A serine flanked by an aspartate and a pair of isoleucines marks this site on an acyl carrier protein from Actinomycetes. The binder is an antibody Fv. All structures are computed, and the effect of each swap is inferred from how a model rates the predicted interface, not measured.

Target: MTTQAGAPEAAEAEDHVLRTIRKVISEIARIEPEELQLDSPVSGLRNVDSIILLEIVVRTEVELDIEIDEQDLFDISTVRDFLGFCRNATASKD

Starting binder: VH: QVQLQQSGAELMNPGASVKISCKSTGYTFSVTIFEWVKQRPGHGLEWMGEIMRAFNFKNHNEKFKGKAIFTADASSNTAYMELSSLTSEDSAVYYCARFALKGGIIFAYWGQGTLVTVSA VL: DVLMTQTPLSLPVSLGDQASISCRSSQTAPYSNREDLLEWYLQKPGQSPKLLIYKVSNRASGVPDRVSGSGSGTDFTLKISRVEAEDLGVYYCFQIYFGTHTFGGGTKLEIK

Modelled complex:
């Protein structure tokens, strides 16, 4: 009987990042999790204004224990873009 | 300490355009939001709109869509507001302000104001 | 549009008086799923506004204990328990509301 190697830690970390971002956006913007599409523009999400966006960034930094510089967000349009950034930032601190 | 320095007073002809700058110096938060506020002589404060370079986010008071254009240069921490097709109704002091979170606290910092006077 | 109505427009006081300023919103947030983001500012002649209160009741740095905010929903109040000369000026409420930010009309706190 061969023992299967455990799930890659990177895949588990990426699932954690996705769950965290969905949770943070859903809670702060008061959006149902199923309404949050990865291809949705972050700035175009329902209920979003400048303070909501700032809170999303700050809470994400805390929950993922990462730093987000403002300029890292200039090229981010969709939730998928933001997720990709956060995955890279989380992986880099390991 | 965060400080906001605005460009100097402007005397403008009707129909012209003017661009006001607002430079932020001192400690900065990870994301910067610039607010623009109008105050006509003898009148109260009126919110015009805001800009955040992050997520390419801009938001206008509907009254000022088509009148005001917001831009920002994050490398110099400078925000700009351009007013077009100037009339006497645009004669006012214009303030920039910053809202930011630090540990869940919102701090508001204001520029000194820029007087725009539109001549007859 | 959200309208913020401040009363009174002018509030004459003697030093040491208690002052109370009201701010009323024309409507609540459609989804009522967000904390009230109401702020109070003081503007003195020739100066920029200065933040006094954020999130209804939290004092900004350097704001004395005699200045307090309260309220919820559509009704908000700023109180000054004992007015001092440094408290004179025009007070504005400011509400952040889904995509719209609105100042009240202002209340001038002045000596009788």

Numbering runs sequentially along each chain, not by an antibody scheme. Binder residues are marked heavy or light; unmarked residues are the target's. Each trial alters the best design so far, called the parent sequence.

## Trial 1

What does heavy T32S + heavy F55I + light F98Y do? Heavy T32 hydrogen-bonds to E70, heavy F55 fills a pocket of V42, L53, V57, L73, I76 and F82, and light F98 grazes N47 and D49.

Prediction: The variant scores far below the parent sequence. Heavy S32 still bonds to E70 and light Y98 stays peripheral, but heavy I55 only skims the pocket and loses a backbone bond to L73. Poor filling is the likely cause.

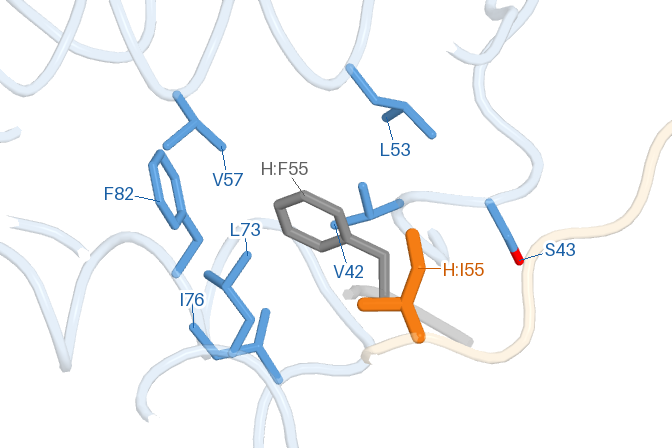
Heavy F55I (old side chain gray, new orange) amid target V42, L53, L73 and F82 (blue). Throughout, dashed lines are the polar contacts of just the one model drawn; the discussion ignores those that don't recur across predictions.

## Trial 2

How does heavy F55Y + heavy A100I + light F98T fare? Heavy F55 occupies the pocket, heavy A100 brushes L54, and light F98 lies near D49.

Prediction: It is expected to reduce affinity. Heavy Y55 loses F82, light T98 meets D49, and heavy E50 nears that same acid. A hydroxyl in a greasy pocket, or charge repulsion, may be responsible.

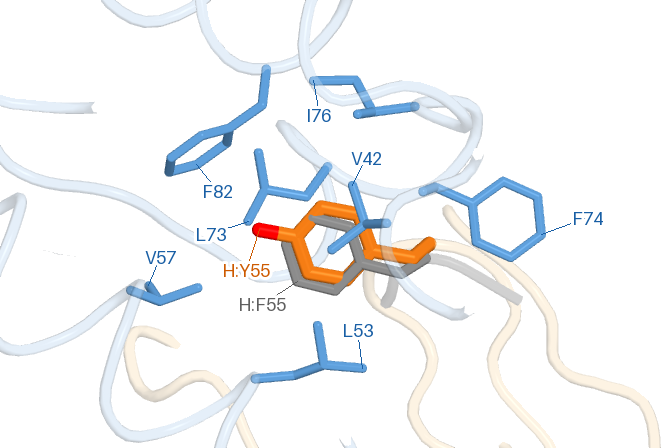
Heavy F55Y with target L53, L73, I76 and F82.

## Trial 3

Heavy S30 and heavy T32 bond to E70 through their backbones, and light F98 borders D49. What follows from heavy S30T + heavy T32A + light F98S?

Prediction: The result is about level with the parent sequence. Both bonds fade, but heavy R53 and heavy R98 form salt bridges with E70, perhaps compensating.

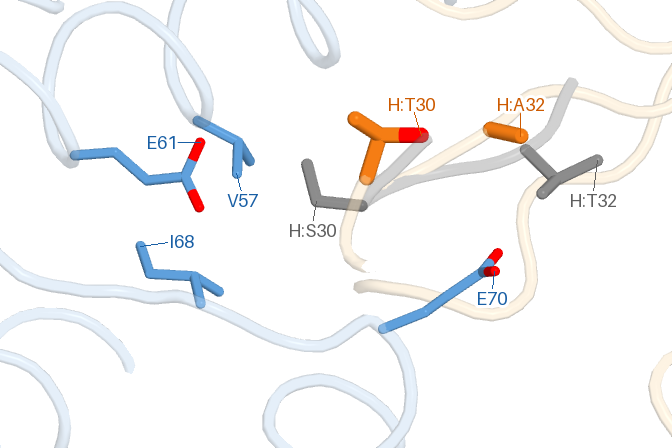
Heavy S30T + heavy T32A near target E61, I68 and E70.

## Trial 4

Heavy F57 rests against S43, D49, S50 and L53, while light S32 grazes R30. What about heavy F57Y + light S32L?

Prediction: The pair is predicted to stabilize the complex and is carried forward. Heavy Y57 keeps the ring contacts and hydrogen-bonds to the S50 backbone. Light L32 contacts N47 and I52, and its backbone bonds to R30. Either the polar anchor or the added packing could explain the gain.

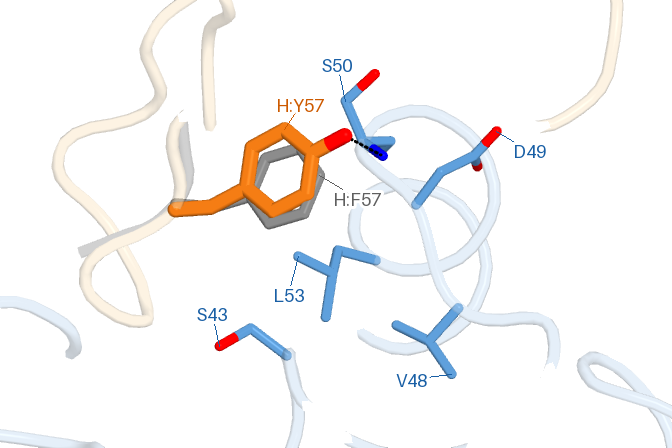
Heavy F57Y beside target S43, D49, S50 and L53.

## Trial 5

What comes of heavy T32D + heavy L101Q + light G99L? Heavy T32 bonds to E70, heavy L101 covers L54, E55 and V58, and the light G99 backbone bonds to D49.

Prediction: Little change in affinity is expected. Heavy D32 faces the like-charged E70, heavy Q101 disengages, and light L99 leans on D49. The contacts do not explain why these apparent losses are tolerated.

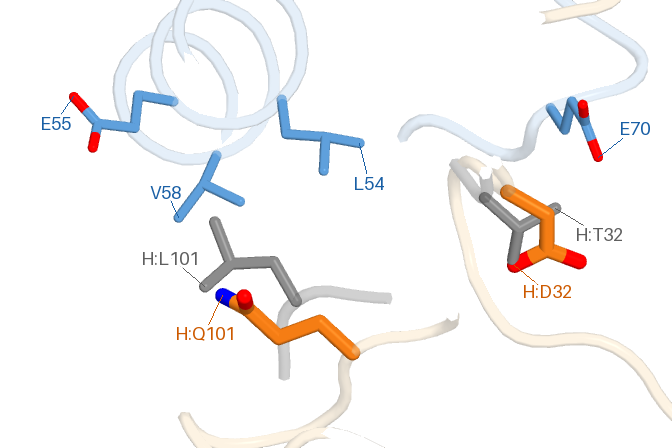
Heavy L101Q + heavy T32D with target L54, E55, V58 and E70.

## Trial 6

Heavy L101 lies along L54, E55 and V58, light N33 skims R30, and light I96 just reaches I51. How does heavy L101I + light N33G + light I96R compare?

Prediction: The calculation favors it, and all three swaps join the parent sequence. Heavy I101 retains L54, while light R96 and light L37 settle against I51. Arginine's long aliphatic stem may help bury that isoleucine, though no swap is tested alone.

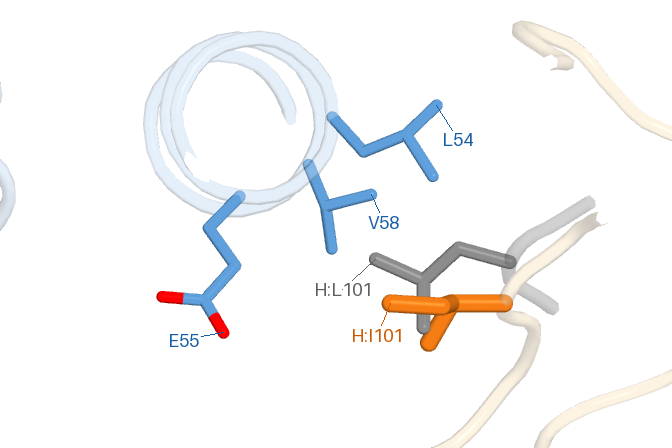
Heavy L101I beside target L54, E55 and V58.

## Trial 7

What does heavy T32A + heavy I33A + heavy K102R do? Heavy T32 bonds to E70, heavy I33 touches S50 and L54, and heavy K102 has no lasting partner.

Prediction: The effect is computed to be roughly neutral. Both alanines make only glancing contact, and heavy R53 loses its E70 salt bridge, suggesting that these interactions are dispensable.

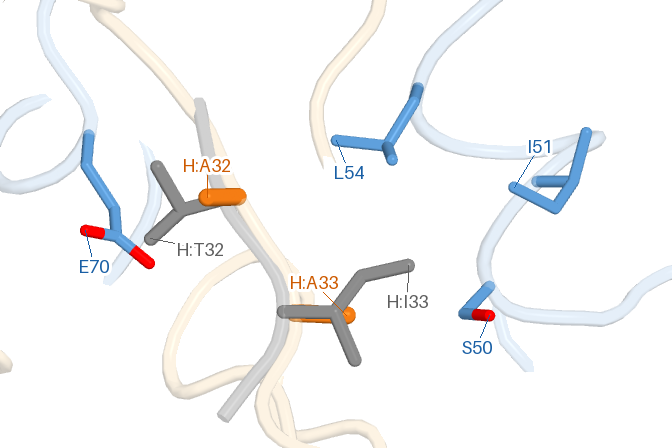
Heavy I33A + heavy T32A near target S50, L54 and E70.

## Trial 8

Heavy S30 pairs backbones with E70, and heavy G104 makes no regular contact. Does heavy S30T + heavy G104E matter?

Prediction: It scores about even with the parent sequence. Heavy T30 keeps the pairing, bonds to E61 and meets I68, while heavy E104 stays unengaged. The new hydrogen bond may merely replace one to water.

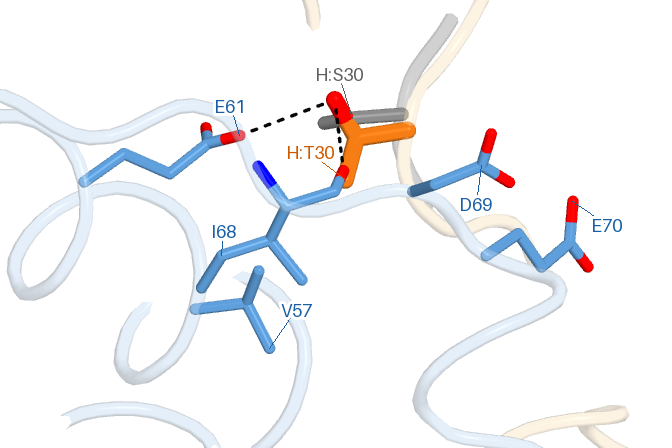
Heavy S30T with target E61, I68 and E70.

## Trial 9

Light F98 now lies against N47, V48 and D49, and light H101 brushes D49 and S50. What follows from light F98I + light H101N?

Prediction: The calculation is largely indifferent. Light I98 keeps only N47 and light N101 loses touch, so these contacts probably contribute little.

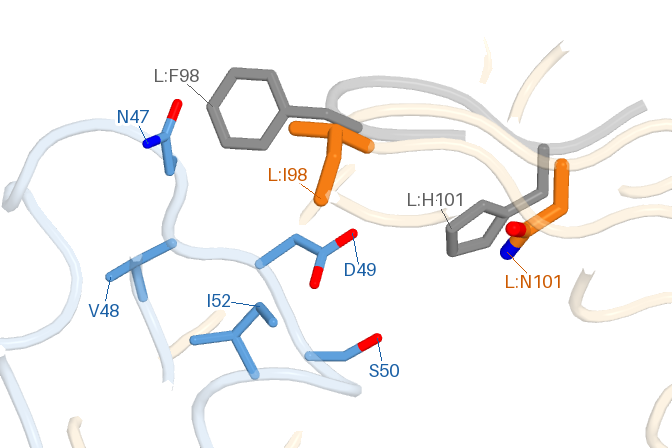
Light F98I + light H101N near target N47, D49 and S50.

## Trial 10

How does heavy F55V + light L32Y + light R34F fare? Heavy F55 sits in its pocket, light L32 touches A29, N47 and I52, and light R34 bonds to the I28 backbone.

Prediction: The set is predicted to destabilize the complex. Heavy V55 hardly reaches the pocket walls, light Y32 shifts to I51 and I52, and light F34 detaches. An underfilled pocket would fit trial 1, although the light swaps may contribute.

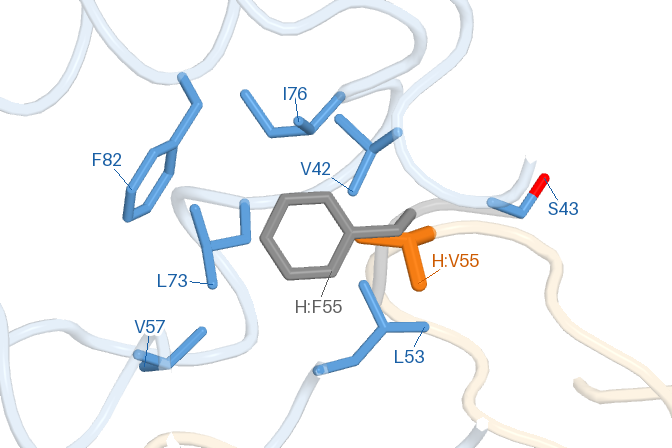
Heavy F55V amid target V42, L53, I76 and F82.

## Trial 11

Heavy S30 bonds to E70, light L32 bonds to R30, and light G33 grazes that arginine. What about heavy S30E + light L32F + light G33H?

Prediction: Expected affinity hardly moves. Light F32 keeps the R30 bond and light H33 meets I28. Heavy F29 takes over the backbone pairing with E70, possibly offsetting its loss at heavy E30.

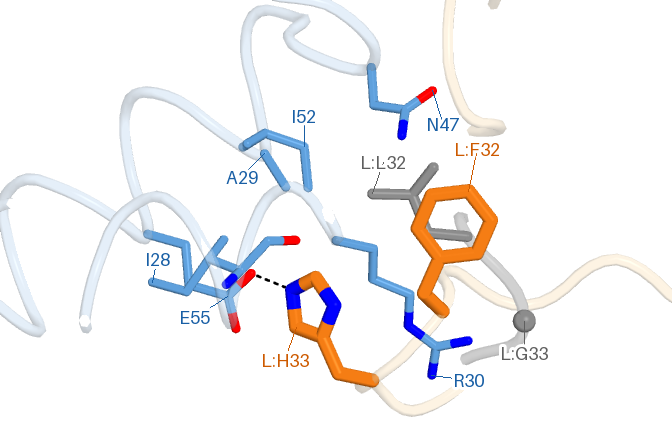
Light L32F + light G33H beside target I28, R30 and N47.

## Trial 12

What comes of heavy I33V + heavy F99L + light F98S? The old residues touch S50 and L54, I51 and L54, and N47 through D49, respectively.

Prediction: The variant roughly ties with the parent sequence. Heavy V33 keeps its partners, but heavy L99 holds only I51 and light S98 only N47. New salt bridges, light D36 to R30 and light K55 to E55, may balance the losses.

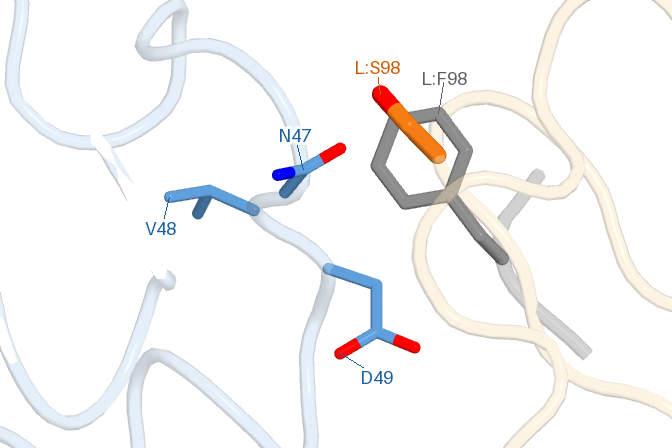
Light F98S with target N47, V48 and D49.

## Trial 13

Neither heavy F29 nor heavy I106 consistently meets the target. What does heavy F29K + heavy I106W do?

Prediction: It is computed to be about neutral. Heavy K29 contacts D69 and pairs backbones with E70 as heavy S30 lets go, apparently an even trade. Heavy W106 finds no partner.

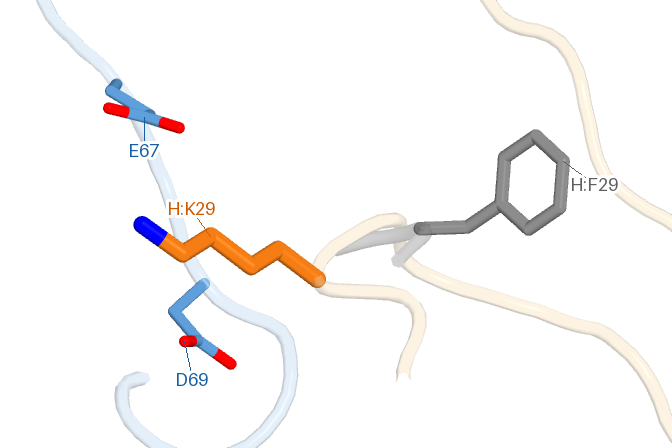
Heavy F29K near target E67 and D69, with the old binder laid onto the new pose.

## Trial 14

How does heavy F29K + heavy M52I + light H101P compare? Heavy F29 is unengaged, heavy M52 spans S50, L53 and L54, and light H101 skims D49 and S50.

Prediction: It is expected to enhance affinity and becomes the parent sequence. Heavy K29 lies against the acidic E67 and D69, heavy I52 keeps S50 and L53, and light P101 makes no lasting contact. Since heavy F29K brings no gain in trial 13, the less flexible isoleucine or proline may matter, but the contacts leave this open.

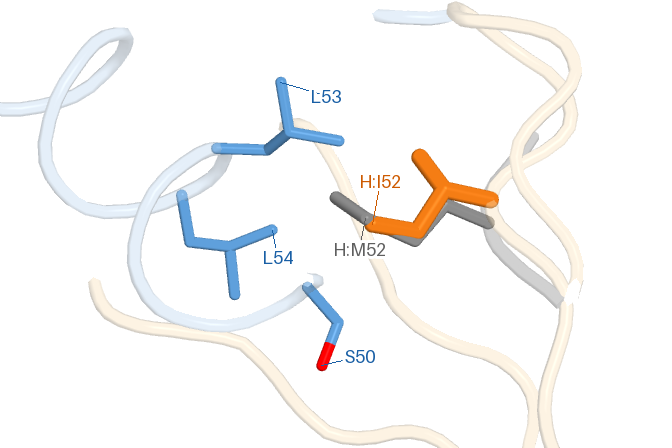
Heavy M52I beside target S50, L53 and L54.

## Trial 15

Heavy Y57 bonds to the S50 backbone, and heavy A100 brushes L54. What follows from heavy Y57F + heavy A100P?

Prediction: The pair is strongly disfavored by the calculation. Heavy F57 loses S50, while heavy S30 and heavy R53 lose bonds to E70. A role for the hydroxyl would agree with trial 4, though proline could also distort heavy CDR3.

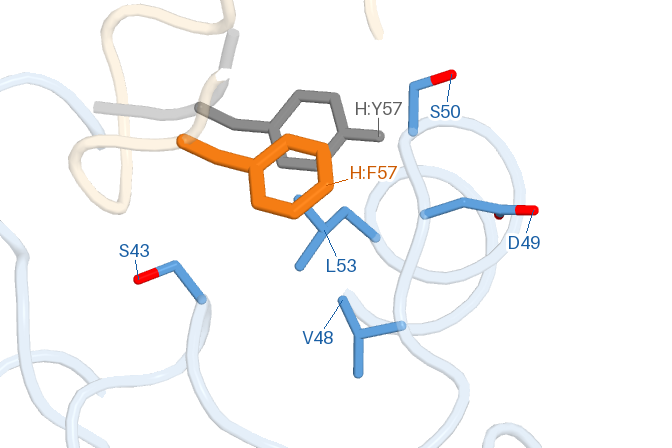
Heavy Y57F with target S43, D49, S50 and L53.

## What the target wants

The best design comes from trial 14 and scores far above the start, with a confidently predicted interface. It carries heavy F29K + M52I + F57Y + L101I and light S32L + N33G + I96R + H101P.

Final binder: VH: QVQLQQSGAELMNPGASVKISCKSTGYTKSVTIFEWVKQRPGHGLEWMGEIIRAFNYKNHNEKFKGKAIFTADASSNTAYMELSSLTSEDSAVYYCARFAIKGGIIFAYWGQGTLVTVSA VL: DVLMTQTPLSLPVSLGDQASISCRSSQTAPYLGREDLLEWYLQKPGQSPKLLIYKVSNRASGVPDRVSGSGSGTDFTLKISRVEAEDLGVYYCFQRYFGTPTFGGGTKLEIK

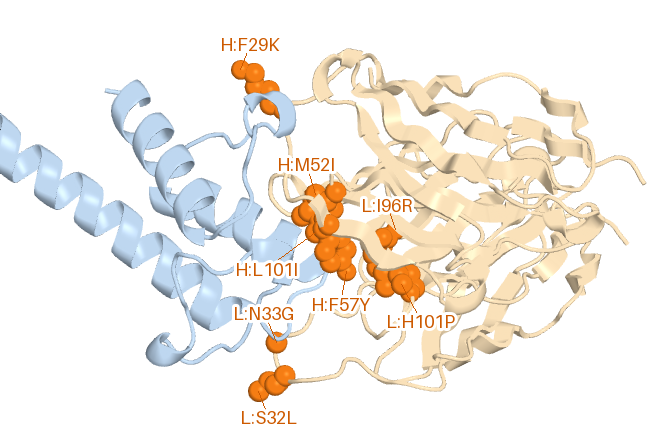
The final complex, with the target pale blue, the binder pale orange and the changed side chains as orange spheres.

The predictions favor an interface built on two aromatics: phenylalanine at heavy 55, filling the hydrophobic pocket around L53, L73 and F82, and tyrosine at heavy 57, bonding to the S50 backbone. Around them, the favored design covers S50, I51, L53 and L54 with isoleucines at heavy 52 and heavy 101 and arginine at light 96, though their separate contributions are unresolved.

Heavy 30, heavy 32 and light 98 accept varied side chains, and extra polar contacts at the rim do not reliably help. The combinations to avoid, by these predictions, put a smaller aliphatic residue or tyrosine at heavy 55, or remove the heavy 57 hydroxyl while placing proline at heavy 100.